User: The target is an immunoglobulin domain-containing protein from Pomacentridae, possibly just one domain of it: SLHLPQFLLQPSVLLQLLDGNAGLLNSNLGLHTGMEGENITVTCSFSVSGHRKFFCREKCEEGNILIETTEDAAENGRYSIKYEDKPFPSDNYLHVSIKQLKKSDSGWYRCALDRSFLPSSSWDFEIAVKEGEFLSFFLCF

The starting antibody Fv is: VH: EVQLQESGPSLVKPSQTLSLTCSVTGVSITRIDLNWIRKFPGNKFEYMGYISHNGYTNYNPSLKSRISFTRDTSKNQFYLKLNSVTTEDTATYYCAILSEMIWGAGTTVTVSS VL: DVVMTQSPVSLPVSLGDQASISCRSSQSLVYSDGNTFLHWFLQKPGQSPKLLIYKASNRYSGVPDRFSGSGSGTDFTFKISRVEAEDLGVYFCFQTLTTPVTFGGGTKLEIK

Modelled complex:
Amino acid sequence: SLHLPQFLLQPSVLLQLLDGNAGLLNSNLGLHTGMEGENITVTCSFSVSGHRKFFCREKCEEGNILIETTEDAAENGRYSIKYEDKPFPSDNYLHVSIKQLKKSDSGWYRCALDRSFLPSSSWDFEIAVKEGEFLSFFLCF
Amino acid sequence: EVQLQESGPSLVKPSQTLSLTCSVTGVSITRIDLNWIRKFPGNKFEYMGYISHNGYTNYNPSLKSRISFTRDTSKNQFYLKLNSVTTEDTATYYCAILSEMIWGAGTTVTVSS
Amino acid sequence: DVVMTQSPVSLPVSLGDQASISCRSSQSLVYSDGNTFLHWFLQKPGQSPKLLIYKASNRYSGVPDRFSGSGSGTDFTFKISRVEAEDLGVYFCFQTLTTPVTFGGGTKLEIK
Repeated sequence: SLHLPQFLLQPSVLLQLLDGNAGLLNSNLGLHTGMEGENITVTCSFSVSGHRKFFCREKCEEGNILIETTEDAAENGRYSIKYEDKPFPSDNYLHVSIKQLKKSDSGWYRCALDRSFLPSSSWDFEIAVKEGEFLSFFLCF
Repeated sequence: EVQLQESGPSLVKPSQTLSLTCSVTGVSITRIDLNWIRKFPGNKFEYMGYISHNGYTNYNPSLKSRISFTRDTSKNQFYLKLNSVTTEDTATYYCAILSEMIWGAGTTVTVSS
Repeated sequence: DVVMTQSPVSLPVSLGDQASISCRSSQSLVYSDGNTFLHWFLQKPGQSPKLLIYKASNRYSGVPDRFSGSGSGTDFTFKISRVEAEDLGVYFCFQTLTTPVTFGGGTKLEIK
């Protein structure tokens, strides 16, 4: 992966992020921690509009797409999306969620807006699932 | 159905400011990014820039010192101002939603004394 | 800026002929998702651009199958298998990978 925290601070990455029309490089939302068995929601903010929304494990390639929709809300098993197209001056928000977290959910994810004839705009983020304290409590007794 | 229509003067004198309006129907301009593109005589297109759904503007560097975009969300209109025009600004001007490849019909502006 | 070089400038044909138009970009138009942001449109006098091919090889909705696009990276070709009278006009390639969006110089398809 090229998603080191310092990557976002490099001048070339910052310059690409300022190009709102193209969305040429993806960005990184960092690490999001959740407890096993709980739900997690990650919010991706976009300064551009888009009609097709993606929530993906790692890259948005066939086989890795958890949800792809043109609707403002969609669910697929434990995964869900909610899109908020807000009026100026707000950004648009794509809320992506995983219910009932499992340890196997740990890893990298992507939320994206496809813009048909323009490059997609996207954010990468990592989810780390920790063991539930309730389960640890039971093992101690 | 989404439609775009450009309007403004067909003749502008050199050194004046060209002002054009893009009227949008079928979608709120607060939900889309809008572009200005012009076509010179001789089939040469030039991308002028865009205004994003939230009001961020990005201009072609070739025009940056002379161009500005504004909009009126209550009228659902998008505006172009181009300062200090010369005969080289004679062109057909289009507004467009490039993410959907929706173009206006275009308006032809001649810059002549 | 990405320079788009289109040839020929004029392409005289007889009805029923095959037509082929070339477009070259000064840098790769392939995005990180694997898509190529090179497109083709037709413009007839007094009309707005009409999209024909998007993302190098995909035919836009309603476009007849005699139109096709191919190529990748920096070299692209647009073809009409059998030219009809309604196909006459000026064809353009353009790229939407980066701003500013840039356009080829156009190819006028005309009856010889």

Where do they meet?

Expert: The heavy chain meets target Ser47 to Ser49 and the stretch from Asp85 to Asn92. The light chain and CDR-H3 surround the target loop from Arg115 to Ser120. Antibody residues carry H: or L:, target residues have no prefix, and numbering is sequential along each chain. All structures and binding changes here are computed, not measured.

User: The first trial combines H:Y50H and L:T96Y. H:Tyr50 has no steady target contact, while L:Thr96 touches Leu118 and hydrogen-bonds to the Phe117 backbone. Does the variant hold on as well as before?

Expert: No, it is predicted to hold less well. No reliable pose emerges. Tyrosine may be too bulky beside Leu118, but either substitution could be responsible.

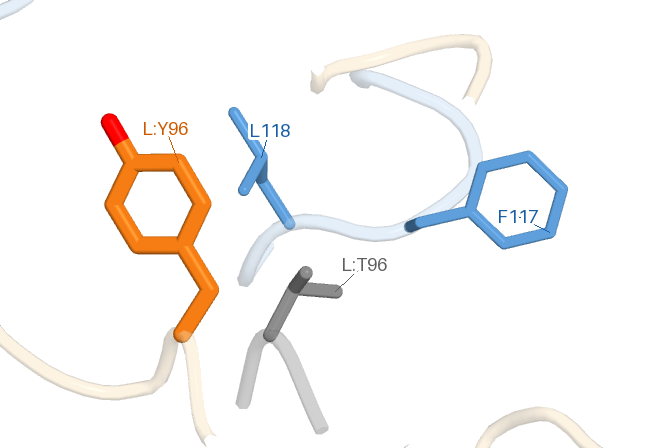
L:T96Y beside Phe117 and Leu118, with the old side chain gray, the new one orange and target residues blue. Only one of the repeated predictions is pictured each time, with dashes for its possible hydrogen bonds; only those that persist from model to model count as bonds in the text.

User: L:Tyr31 rests against Pro119 and bonds to the Ser120 backbone, and L:Lys55 bonds to the Ser116 backbone. Is binding preserved, improved or reduced following L:Y31T and L:K55E?

Expert: Reduced, in the prediction, with the new contacts uncertain. Threonine probably lacks tyrosine's reach, and glutamate cannot replace lysine as a hydrogen-bond donor.

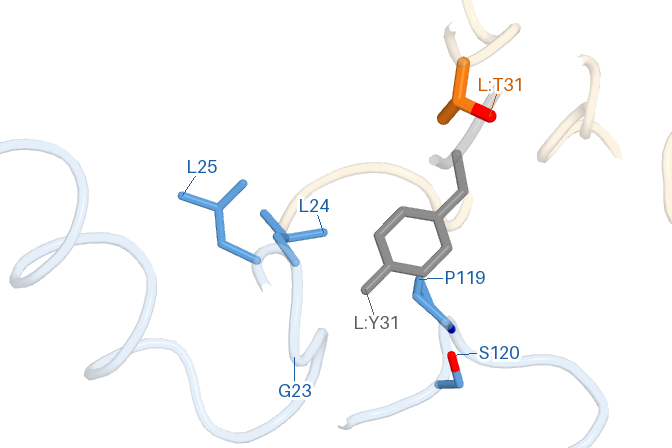
L:Y31T overlaid on the earlier pose, near Leu24, Pro119 and Ser120.

User: H:Asn35 makes no consistent target contact. Does binding rise after H:N35K?

Expert: No, predicted binding falls. There is no dependable pose, and the contacts do not explain the loss.

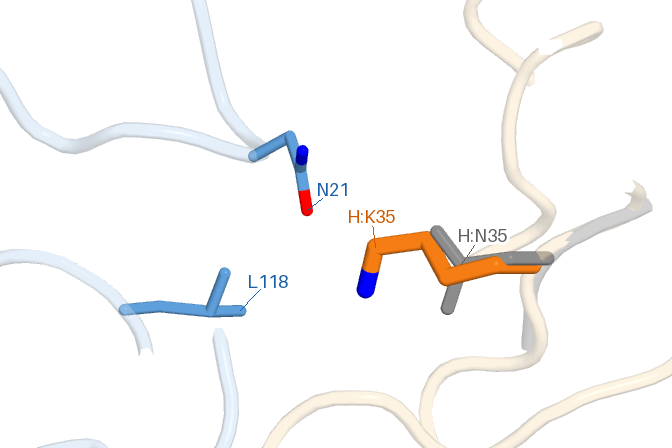
H:N35K overlaid on the earlier pose, near Asn21 and Leu118.

User: L:Phe37 lies against Phe117, Leu118 and Pro119. Does the L:F37V variant grip as well as before?

Expert: No, its modelled grip is weaker. Its placement is unresolved, but valine is probably too small to cover the hydrophobic surface that the ring spans.

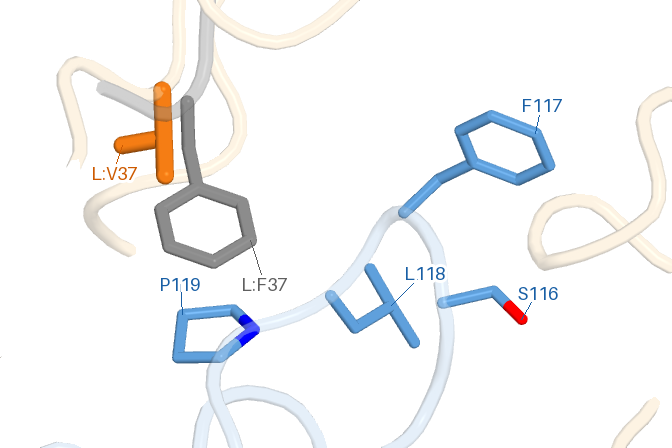
L:F37V overlaid on the earlier pose, beside Phe117, Leu118 and Pro119.

User: H:Y50I alone replaces H:Tyr50, which has no steady partner on the target. Is binding preserved, improved or reduced?

Expert: Predicted binding is reduced, with no trustworthy pose. Both variants lacking this tyrosine fare worse, so it may support the antibody's own structure.

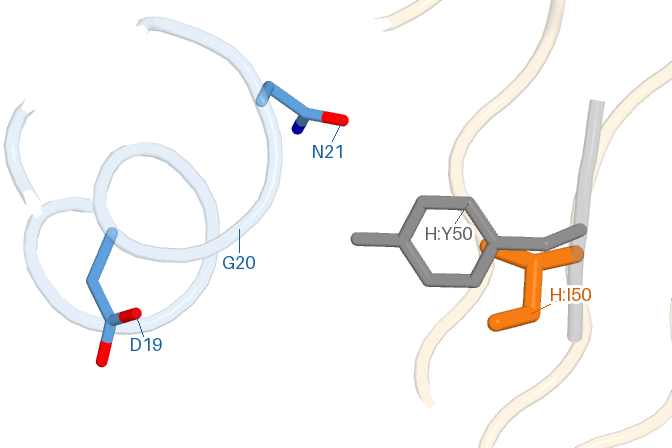
H:Y50I near Asp19, Gly20 and Asn21.

User: Next come H:H53Y and L:L97V. H:His53 touches Ser47, Val48, Ser49 and Asn92, bonding to Asn92 and the Ser47 backbone. L:Leu97 grazes Ala22 and Pro119. Does binding rise?

Expert: No, it is computed to fall. The new contacts are unclear. Tyrosine might crowd the histidine's polar niche, though the light-chain substitution could also contribute.

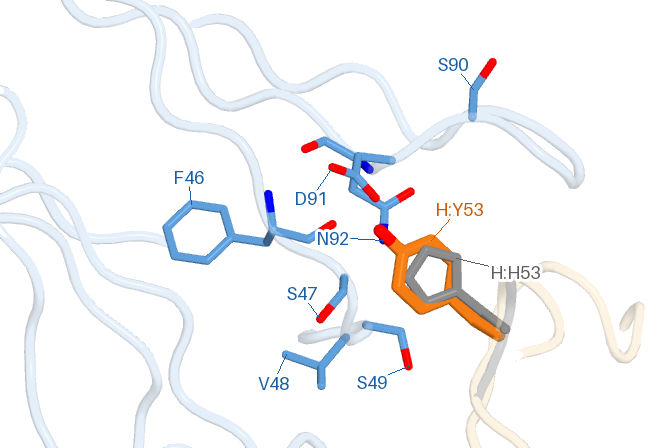
H:H53Y overlaid on the earlier pose, among Ser47, Val48, Ser49 and Asn92.

User: In CDR-H2, neither H:Tyr56 nor H:Asn58 steadily touches the target. With H:Y56T and H:N58K, does the antibody hold on as well?

Expert: No, it is expected to hold less well. No convincing pose results, and the contacts offer no explanation.

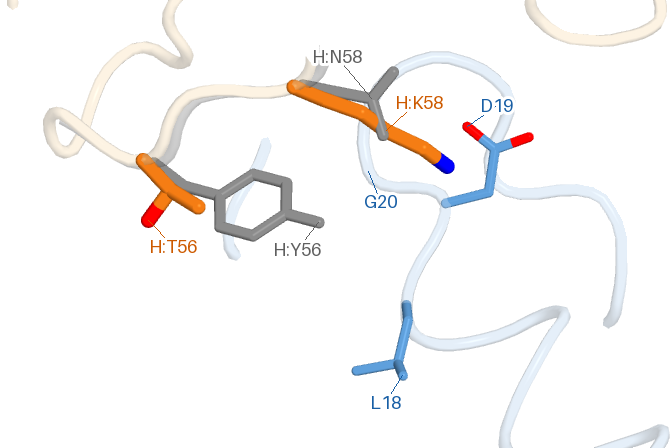
H:Y56T and H:N58K overlaid on the earlier pose, near Leu18, Asp19 and Gly20.

User: H:Ile32 brushes Ser49, and H:Ser99 in CDR-H3 sits against Arg115 and Leu118. Is binding preserved, improved or reduced following H:I32V and H:S99L?

Expert: Reduced, by prediction, so the starting antibody remains the working design. The variant's pose is uncertain. Branched leucine may fit poorly against the target loop, or valine may support CDR-H1 less well.

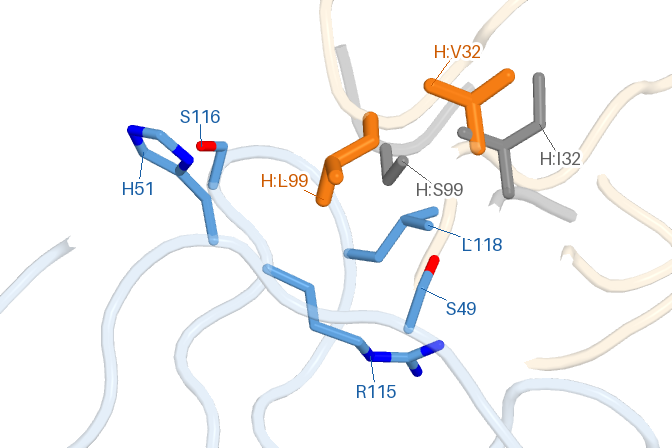
H:S99L and H:I32V with Ser49, Arg115 and Leu118.

User: H:Y56F changes a tyrosine without steady contacts, and L:T96V changes the threonine that touches Leu118 and bonds to the Phe117 backbone. Does binding rise with both?

Expert: Yes, predicted binding rises, and both enter the working design. The pose shifts: H:Phe56 meets Leu17, while L:Val96 stays against Leu118 without the hydrogen bond. H:Leu98 also reaches Leu118, and the H:Arg31 backbone loses its bond to Ser49.

Both substitutions remove a hydroxyl while roughly keeping the residue's shape, unlike the earlier H:Y56T and L:T96Y. That plausibly suits their leucine neighbours, though neither can be credited alone.

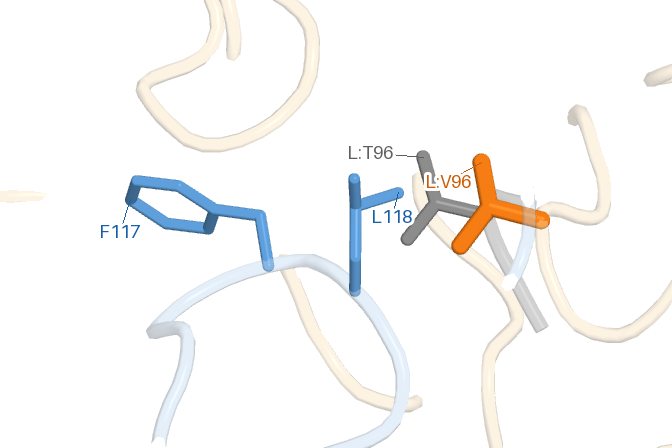
L:T96V beside Phe117 and Leu118.

User: H:Asn54 now bonds to the Ser90 backbone, and H:Glu100 just skims Phe117. Does a variant with H:N54V and H:E100Y hold on as well?

Expert: No, its predicted hold is weaker. In a shifted pose, H:Tyr100 lies against Val48 and Phe88, but H:Val54 has no steady contact. Losing asparagine's hydrogen bond may outweigh the new packing, or tyrosine may force a poorer fit.

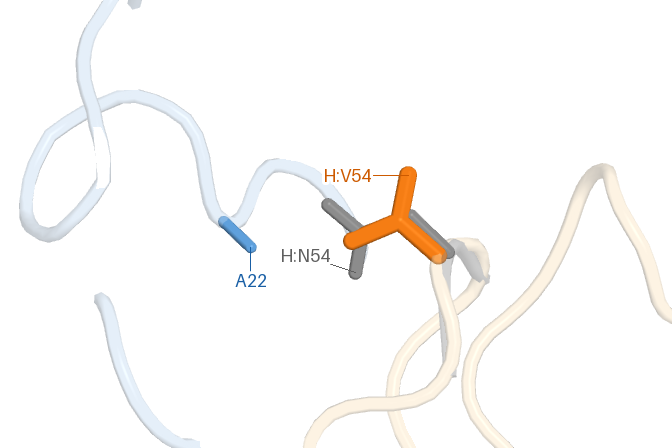
H:N54V near Ala22, with the old binder overlaid on the new pose.

User: H:Asp33 bonds through its backbone to Ser49, and H:Met101 presses against Phe117. Is binding preserved, improved or reduced following H:D33Y and H:M101A?

Expert: Greatly reduced, according to the prediction, and no credible pose remains. Tyrosine may crowd the surface around Ser49, while alanine would remove hydrophobic cover from Phe117. Their shares cannot be separated.

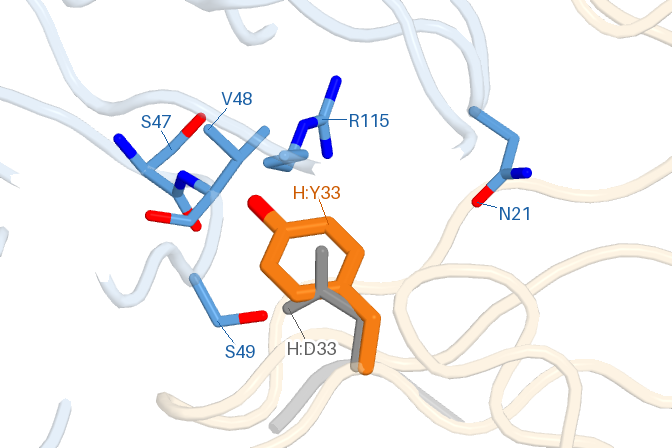
H:D33Y overlaid on the earlier pose, near Val48, Ser49 and Arg115.

User: In the working design, H:Ser99 only lightly touches Arg115, Phe117 and Leu118. Does binding rise after H:S99M?

Expert: Yes, it is predicted to rise, and the substitution is kept. H:Met99 nestles against Arg115 and Leu118, and its backbone bonds to that of Phe117. As the pose shifts, H:Asp33 gains a salt bridge to Arg115 and H:Asn54 settles against Ser90.

Flexible, unbranched methionine probably fills space that serine leaves empty. Leucine's different shape might explain its earlier result, although H:I32V clouds that comparison.

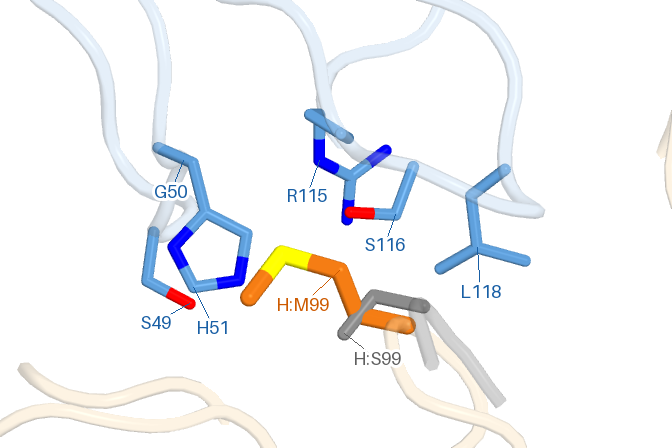
H:S99M with Arg115, Ser116 and Leu118.

User: L:Tyr31 touches Pro119 and Ser120 and bonds to the Ser120 backbone. Does the L:Y31F variant hold on as well?

Expert: No, the modelled hold weakens. L:Phe31 still meets Pro119 but loses both the contact and the bond with Ser120. Only the hydroxyl is removed, so its hydrogen bond probably matters.

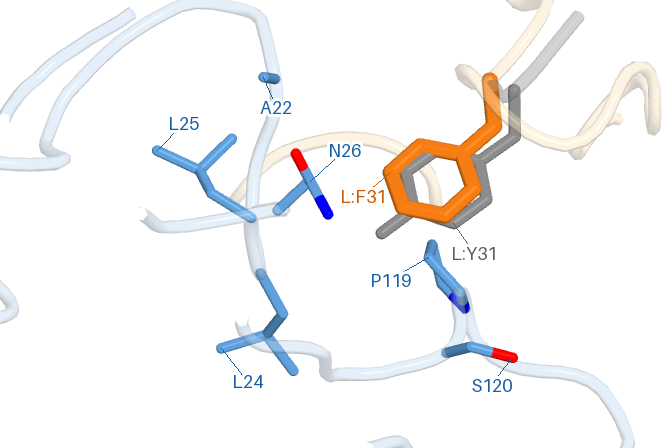
L:Y31F beside Pro119 and Ser120.

User: H:His53 now touches Val48 and Asn92 and bonds to the latter, while H:Thr57 has no steady contact. Is binding preserved, improved or reduced following H:H53N and H:T57L?

Expert: Predicted binding is improved, and both join the working design. H:Asn53 keeps the Asn92 bond and touches Ser49, while H:Leu57 finds no steady partner. The pose shifts, giving H:Arg31 a salt bridge to Asp72 but bringing it near the like-charged Lys53. H:Asn54 trades its Ser90 contact and Asp91 bond for a bond between its backbone and that of Phe88. L:Lys55 loses its bond to Ser116.

Compact asparagine may suit this polar niche better than histidine or tyrosine, but an indirect effect of H:Leu57 remains possible.

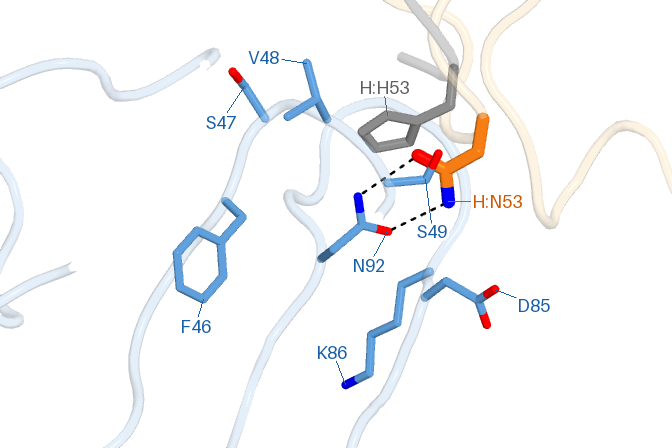
H:H53N among Val48, Ser49 and Asn92.

User: Which design is best overall?

Expert: The one carrying H:H53N, H:Y56F, H:T57L, H:S99M and L:T96V: VH: EVQLQESGPSLVKPSQTLSLTCSVTGVSITRIDLNWIRKFPGNKFEYMGYISNNGFLNYNPSLKSRISFTRDTSKNQFYLKLNSVTTEDTATYYCAILMEMIWGAGTTVTVSS VL: DVVMTQSPVSLPVSLGDQASISCRSSQSLVYSDGNTFLHWFLQKPGQSPKLLIYKASNRYSGVPDRFSGSGSGTDFTFKISRVEAEDLGVYFCFQVLTTPVTFGGGTKLEIK

It is predicted to bind far better than the start, with moderate confidence in the modelled interface.

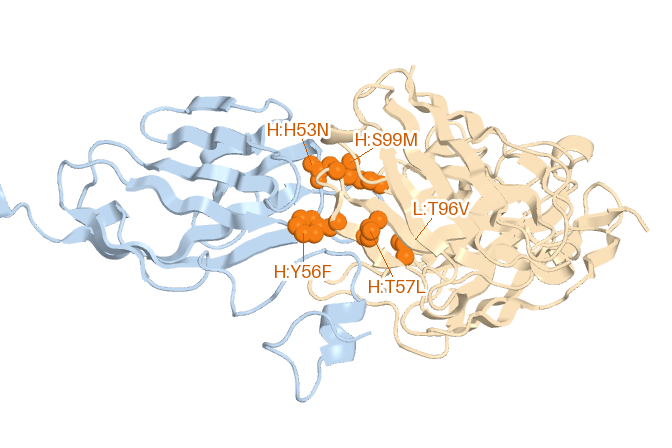
The final complex, with the target pale blue, the binder pale orange and substituted side chains as orange spheres.

User: What does this target want from a binder?

Expert: The predictions favor a hydrophobic cradle for Phe117, Leu118 and Pro119. Single substitutions support an aromatic ring at L:Phe37, a long flexible side chain at H:Met99 and a ring with a hydroxyl at L:Tyr31. Compact L:Val96 and H:Leu98 flank Leu118, while H:Met101, L:Leu51, L:Tyr54 and L:Tyr60 surround Phe117.

Beside the cradle, they favor mostly polar partners: small hydrogen-bonding residues at H:Asn53 and H:Asn54 for Asn92, acidic H:Asp33 for Ser49 and Arg115, and basic H:Arg31 for Asp72 and Asp85. H:Phe56 ends up laying its ring against Phe88, Pro89 and Ser90. These preferences are less certain, resting on modelled contacts and paired substitutions.

The predictions disfavor shrinking the cradle's side chains, replacing H:Tyr50, or putting lysine in place of H:Asn35. Paired trials also caution against bulky tyrosine at H:33, H:53, H:100 and L:96.